# Maturing a nanobody against the RNase P protein: the swaps one at a time

The target is the ribonuclease P protein component from Gammaproteobacteria (possibly one domain of it), the protein partner of the RNA enzyme that trims tRNA precursors. The binder is a nanobody. Structures and outcomes here are all computed, not measured, and real binding may differ.

Target: MCQGFSRDKRLLDAEQFKAVFDAPDSRANGRDVLLLARKNGLQAPRLGLVIGKKSVKLAVQRNRLKRLIRTAFRLNQSALAGLDIVVLARKGLAEQGNDEFTRQLESLWQRLLRKFK

Starting binder: QVQLQESGGGLVQPGGSLRLSCAASGFTSDDSSMRWYRQAPGEEREFVAFIIWIIGITNYADSVKGRFTISRDNGKNTLYLQMNSLKPEDTAVYFCVAQDFDARRSWGQGTQVTVSS

Folding the sequences together gives this model.
């Protein structure tokens, strides 16, 4: 596996997940979703997803939510630069449609960022 | 209010194994994180192991990597620490720790592990 795992530096590893959970610098609570953020000292943002079977039962729904979050993250990465961000799904999140969830994410990004102005 | 009770400690010879258990009551969310810490006499509490319930991400102190395994039983709200290849320096009181989304920690009473020839 020559260029594999290290190419995608926008994903959190286990130690980075722990750091965000231990001491988040910012939180944004949405409907059935929570965002945590911590400064990372880099020029780029990184993303971690906590979307489990207990919160979102159907695999197709977990994959849909992951795709929507990754797309929103990519589109906002300049604004999110310097942050390690965890997006955590709670029960009920899969009931939101794509447009509704995307609008919620946009609001949540802005709320998360207010702490770092 | 979360209450945590550790068990499974005891006296063991070097190279031996123990399995610690932590029963959690009053725990209201599967999406929090859990930890094991330990404290030797005259020392500060030291991180041992971390787990995010939902996605199974774990992290360990370097001194225990490859020897200790953190896990949980979702059906019983029980956290485990499997400790293999025990060494005298593993002698300590072991605590389980629950952390909520406000970074508030609840600590158990501790269970003594003694590794001695």
């Amino acid at each position: 596996m020559c260029q594999g795992f290290s190419r995608d530096k926008r994903l959190l590893d286990a130690e980075q997940f722990k750091a965000v959970f231990d001491a988040p610098d910012s939180r944004a609570n949405g409907r059935d979703v929570l965002l945590l953020a911590r400064k990372n000292g880099l020029q780029a943002p990184r993303l971690g997803l906590v979307i489990g079977k207990k919160s979102v039962k159907l695999a197709v729904q977990r994959n849909r939510l992951k795709r929507l979050i990754r797309t929103a993250f990519r589109l906002n990465q300049s604004a999110l630069a310097g942050l390690d961000i965890v997006v955590l799904a709670r029960k009920g999140l899969a009931e939101q449609g794509n447009d509704e969830f995307t609008r919620q994410l946009e609001s949540l990004w802005q709320r998360l960022l207010r702490k770092f102005k | 209010q979360v209450q945590l009770q550790e068990s499974g400690g005891g006296l063991v010879q070097p190279g031996g194994s123990l399995r610690l258990s932590c029963a959690a009551s009053g725990f209201t969310s599967d999406d929090s994180s859990m930890r094991w810490y330990r404290q030797a006499p005259g020392e500060e509490r030291e991180f041992v192991a971390f787990i995010i319930w939902i996605i199974g991400i774990t992290n360990y102190a370097d001194s225990v990597k490859g020897r200790f395994t953190i896990s949980r039983d979702n059906g019983k709200n029980t956290l485990y620490l499997q400790m293999n290849s025990l060494k005298p320096e593993d002698t300590a009181v072991y605590f389980c720790v629950a952390q909520d989304f406000d970074a508030r920690r609840s600590w158990g009473q501790g269970t003594q592990v003694t590794v001695s020839s």

Both chains are numbered sequentially as shown, so the nanobody positions don't follow an antibody numbering scheme.

## The site

The nanobody sits on a greasy patch of the target with charges around it. Target A14, F17 and F21 lie on helices, with E15, K18 and D22 close by. Strand residues V33, L34, L36, V50, L88 and A89 add more hydrophobic surface, and R27, K54 and R90 supply positive charge.

In the starting model, CDR2 of the binder does much of the greasy work: F50 on K18 and F21, I52 on F17 and F21, I54 and I55 on V50, I57 on A14 and F17. Binder R35 and R105 both pair with target D22, D30 pairs with K54, and D31 with R90. In CDR3, Q99 hydrogen-bonds to the backbone of F21, F101 packs against L34, L88 and R90, and D102 pairs with R27.

Each variant below is compared with the baseline, meaning the best design so far.

## F50→Y

F50→Y is predicted to render the binder far less potent at binding the target, so the baseline stayed as it was. F50, in CDR2, had been lying against target K18 and F21. With tyrosine there, the model no longer placed the interface with any confidence. The two side chains differ by one hydroxyl, so a likely reason is that this greasy pocket has no good place for the extra polar group.

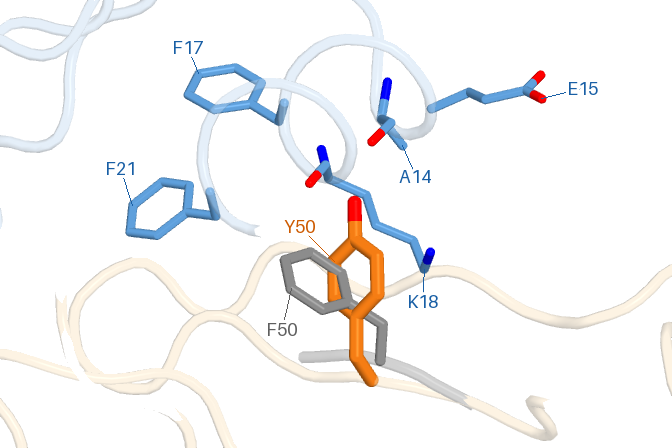
F50→Y with the old side chain in gray, the new one in orange and target residues A14, E15, F17, K18 and F21 in blue, laid onto the earlier design's pose. The close-ups each come from a single predicted structure, whose polar contacts are dashed; the description keeps to bonds found in a majority of the models.

## D30→S with R105→I

Incorporating D30→S and R105→I together is expected to reduce affinity, plainly, and neither was kept. D30 in CDR1 had paired with target K54, and R105 in CDR3 with target D22. Neither replacement made a steady contact. The simplest inference is that two charge pairs were given up for nothing, though the variant can't say which one mattered more.

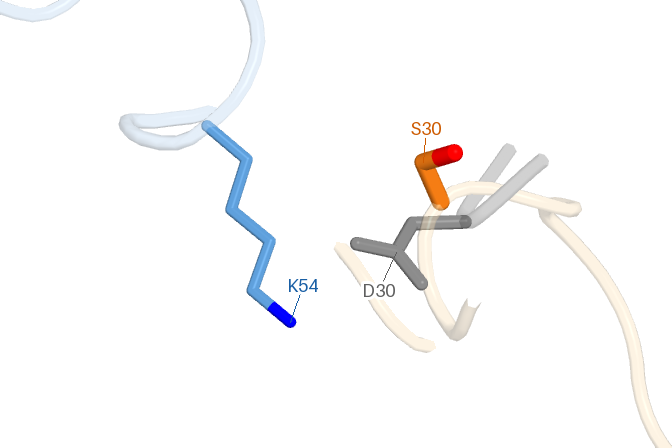
Close-up of D30→S beside target residue K54.

## I52→Q

I52→Q, applied to this binder, yields a much looser binder of the target by prediction, and the baseline held. I52 sits mid-CDR2 and had packed on both F17 and F21 of the target. Q52 kept only F21, and binder F101 also lost its contact with R90. Glutamine's polar amide is probably a poor fit between two phenylalanines.

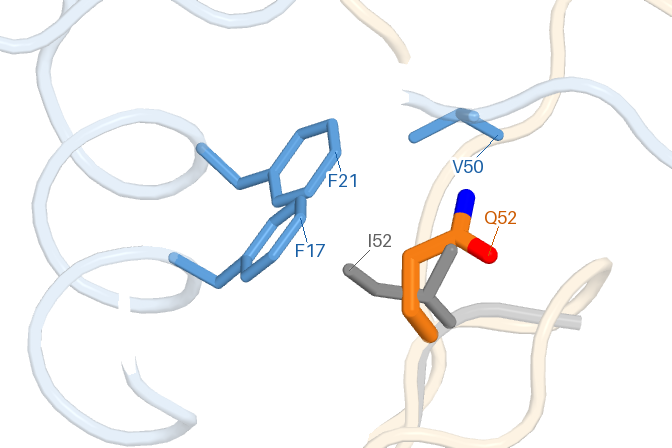
Close-up of I52→Q with target residues F17, F21 and V50.

## I55→L

Record for I55→L. Predicted outcome: a plain loss of affinity, so isoleucine stayed. I55, further along CDR2, had packed on target V50. L55 kept that contact and picked up F17 as well, which on paper looks like an improvement. The contacts don't explain this result. It's a good reminder that equally greasy side chains of different shape aren't interchangeable.

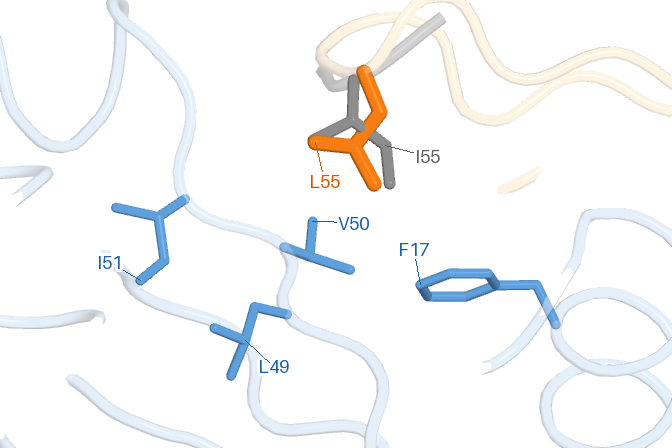
Close-up of I55→L with target residues F17, L49, V50 and I51.

## A103→L

Let's talk about A103→L. It is predicted to help binding to the target, plainly, and it became the new baseline. A103 in CDR3 had only grazed D22. L103 packed on target P24, R27 and L36, while neighboring D102 lost its salt bridge with R27. The added hydrophobic contact presumably outweighed the lost charge pair.

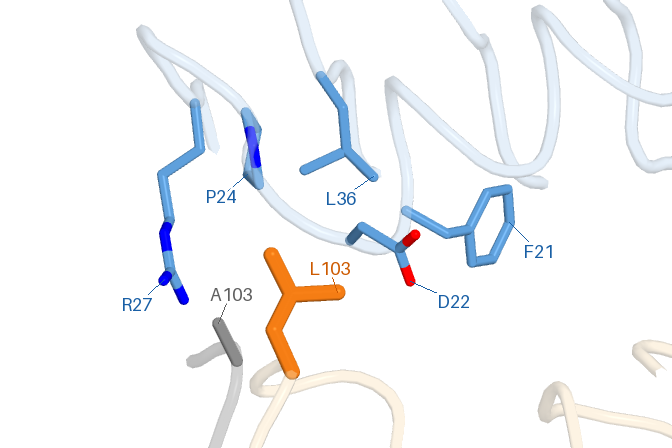
Close-up of A103→L with target residues F21, D22, P24, R27 and L36.

## F101→W with R105→Y

The predicted binding outcome for F101→W plus R105→Y, with the running best as the point of comparison, is a plain gain, and both swaps were carried forward. In the baseline, F101 packed on target L88 alone. W101 reached V33, L34, L88, A89 and R90. R105 gave up its salt bridge with D22, and Y105 only brushed F21 and D22. Binder I52 also gained V50. Tryptophan's larger aromatic surface probably accounts for the wider contact, but the two swaps were never separated.

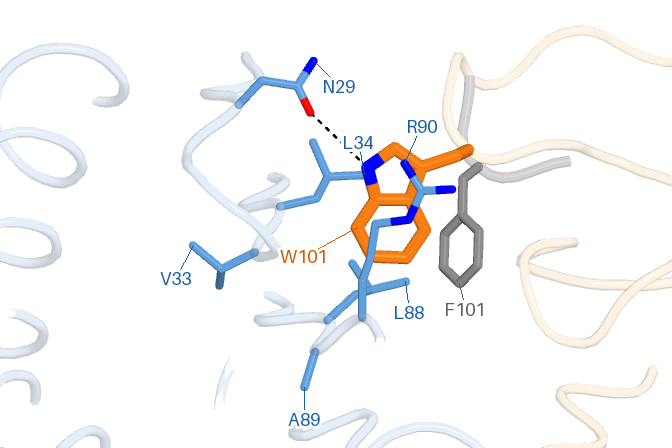
Close-up of F101→W with target residues N29, V33, L34, L88, A89 and R90.

## S33→A

S33→A is predicted to render the binder neither more nor less potent at binding the target, and the baseline kept its serine. S33 in CDR1 packs on target F21, and so did A33. Since the contact survived without the hydroxyl, that group probably contributes little here.

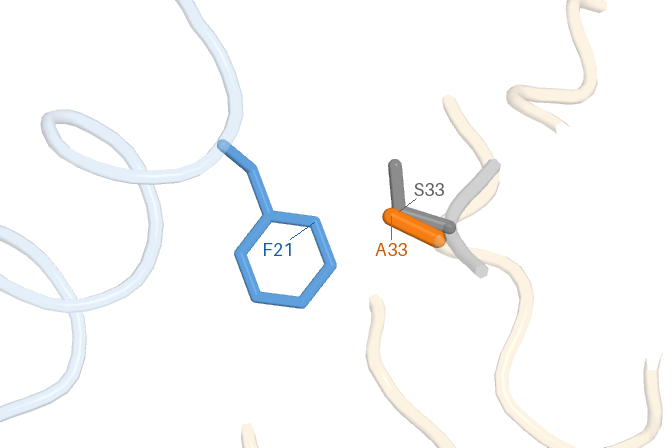
Close-up of S33→A with target residue F21.

## S33→G

Incorporating S33→G is expected to reduce affinity by a wide margin, so it was dropped. G33 no longer had a steady contact with target F21, and binder I52 lost V50. Y105 gained a hydrogen bond to D22, which didn't make up for it. Set beside the alanine variant, this suggests that position 33 needs at least a small side chain against F21.

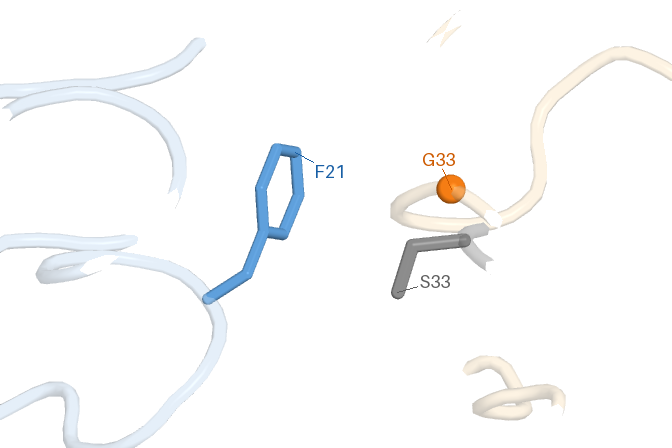
Close-up of S33→G with target residue F21.

## W101→R with D102→N

W101→R and D102→N, applied to this binder, yield a plainly looser binder of the target by prediction, and the baseline was unchanged. W101 had covered V33, L34, L88, A89 and R90. R101 touched only R90, a residue of the same charge. N102 kept the backbone hydrogen bond to target R27 that D102 had made. The arginine is therefore the likelier culprit, through lost greasy contact and charge repulsion, though the pair was only tested together.

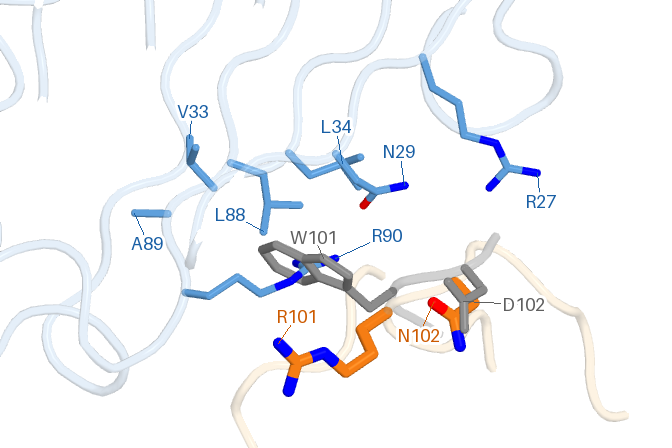
Close-up of W101→R and D102→N with target residues R27, N29, V33, L34, L88, A89 and R90.

## Q99→F

Record for Q99→F. Predicted outcome: a large loss of affinity, with the baseline retained. The side chain of Q99, at the start of CDR3, hydrogen-bonds to the backbone of target F21. With phenylalanine there, the model couldn't settle on a binding pose. Phenylalanine's side chain can't make that hydrogen bond, which may be much of the problem.

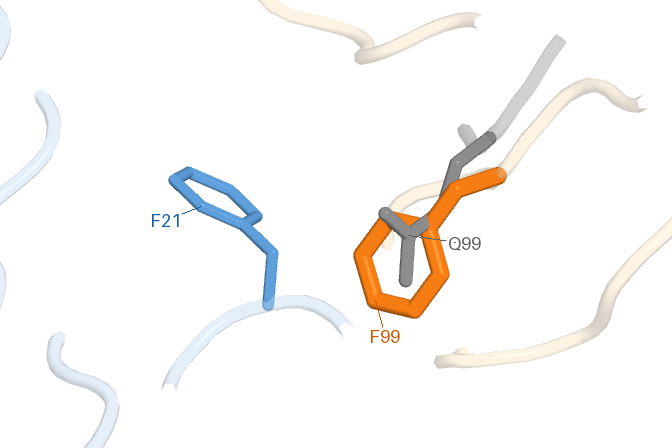
Close-up of Q99→F with target residue F21.

## S32→F with R35→S

Let's talk about S32→F with R35→S. Together they are predicted to hurt binding to the target badly, and neither was kept. S32 in CDR1 had packed on target F21, and R35 had paired with D22. The variant had no reliable pose. Serine carries no charge to pair with D22, so that loss is a plausible contributor. The share due to F32 is unknown.

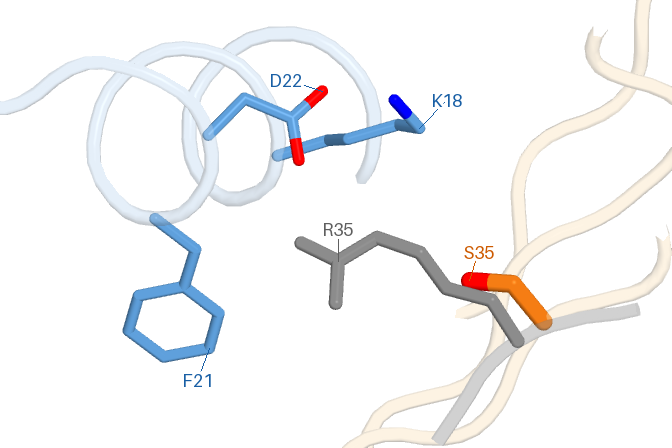
Close-up of R35→S with target residues K18, F21 and D22.

## I57→T

The predicted binding outcome for I57→T, with the running best as the point of comparison, is a wash, so isoleucine stayed. I57, at the far end of CDR2, packed on target A14 and F17. T57 kept A14 and lost F17, while binder N74 picked up K54. That new contact may have offset the loss, and this edge of the patch seems to tolerate a smaller, more polar side chain.

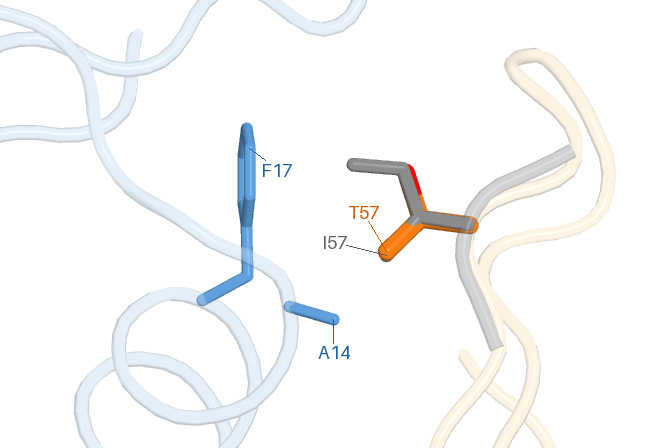
Close-up of I57→T with target residues A14 and F17.

## I55→L with L103→D

I55→L and L103→D together are predicted to render the binder far less potent at binding the target, and the baseline stood. I55 had been packing on F17 and V50, and L103 on P24 and L36. No trustworthy pose came out of the pair. I55→L was already unfavorable alone in an earlier baseline, and a charged aspartate is a poor replacement for leucine against proline and leucine. How the damage divides isn't known.

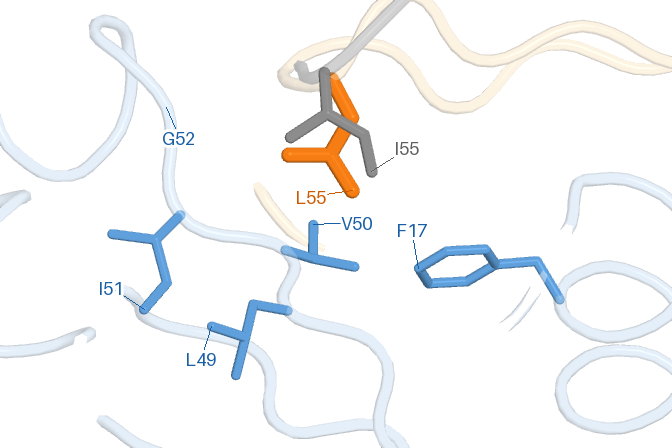
I55→L laid onto the earlier design's pose, with target residues F17, L49, V50, I51 and G52.

## F50→H with N59→M

Incorporating F50→H and N59→M is expected to reduce affinity sharply, and both were discarded. F50 had packed on target K18 and F21, and N59 on K18. The model lost its confident placement again. Histidine is smaller and more polar than phenylalanine, which fits the trouble tyrosine caused at position 50, but N59→M could have contributed too.

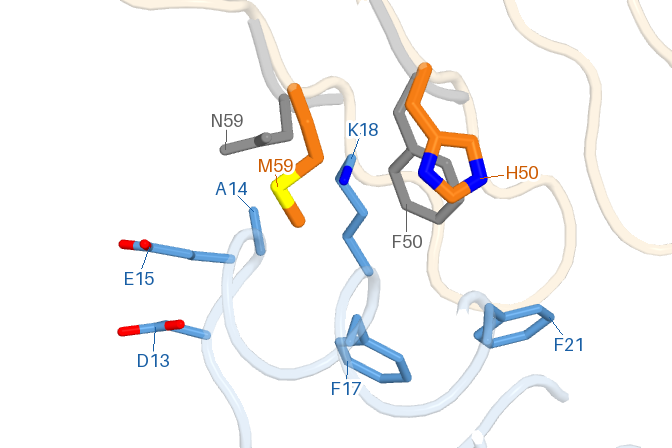
F50→H and N59→M laid onto the earlier design's pose, with target residues D13, A14, E15, F17, K18 and F21.

## S32→I

S32→I, applied to this binder, yields a plainly tighter binder of the target by prediction, and it became the new baseline. S32 had packed on target F21 alone. I32 held F21 and added L88, at the cost of L103's contact with P24. A greasy side chain between two greasy target residues is the likely reason.

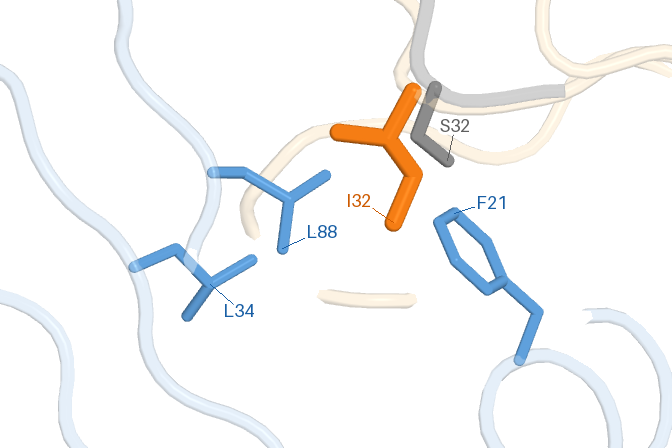
Close-up of S32→I with target residues F21, L34 and L88.

## S29→D with D102→G

Record for S29→D with D102→G. Predicted outcome: no real change in affinity, so neither was carried forward. Position 29 in CDR1 had no steady target contact before or after. At 102, the hydrogen bond to target R27 comes from the binder's backbone, and G102 still made it. That probably explains why losing the aspartate side chain cost so little.

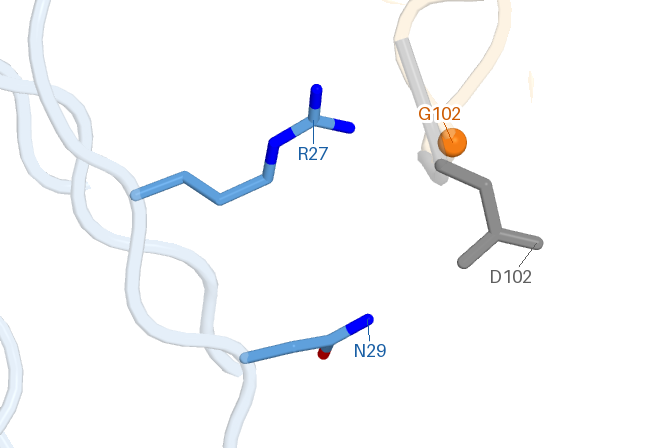
Close-up of D102→G with target residues R27 and N29.

## F50→M with Y105→A

Let's talk about F50→M with Y105→A. The pair is predicted to hurt binding to the target, plainly, and the baseline stayed put. M50 kept K18 but lost F21. Y105 had only skimmed F21 and D22, and A105 touched nothing steadily. Elsewhere, I55 lost F17, and R35 ended up near the like-charged K18. N59 traded K18 for a hydrogen bond to E15, and L103 traded R27 for P24. Methionine is greasy but not aromatic, which may be why it fell short at 50, though Y105→A clouds the reading.

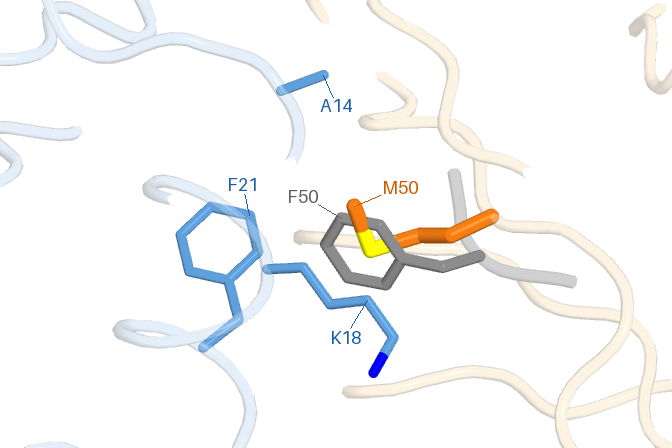
Close-up of F50→M with target residues A14, K18 and F21.

## Where it ended up

The overall best is the S32→I variant, which carries A103→L, F101→W, R105→Y and S32→I. It is predicted to bind far better than the starting design, with a confidently modeled interface.

Final binder: QVQLQESGGGLVQPGGSLRLSCAASGFTSDDISMRWYRQAPGEEREFVAFIIWIIGITNYADSVKGRFTISRDNGKNTLYLQMNSLKPEDTAVYFCVAQDWDLRYSWGQGTQVTVSS

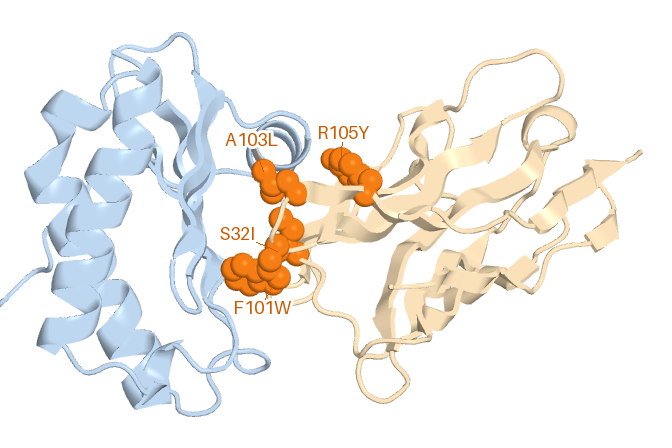
The whole final complex, with the target in pale blue, the binder in pale orange and the side chains that differ from the start as orange spheres.

## What this target wants from a binder

The predictions favor a greasy, well-shaped surface centered on target F17, F21 and V50. Keep phenylalanine at 50, since every replacement tried there came out worse, and isoleucine at 52 and 55. Position 57 is more forgiving.

Around L34, L88 and R90, they favor a large aromatic at 101 and isoleucine at 32. Avoid a positive charge at 101. A leucine at 103 suits the P24, R27 and L36 region.

Polar contacts count where they are specific. Keep Q99 for the F21 backbone and, more tentatively, R35 for D22. D30 is worth keeping too: it pairs with R90 in the final model, though its only test was in a double swap. Position 33 needs a small side chain, not glycine. At 102 the backbone does the work, so the side chain looks open to change.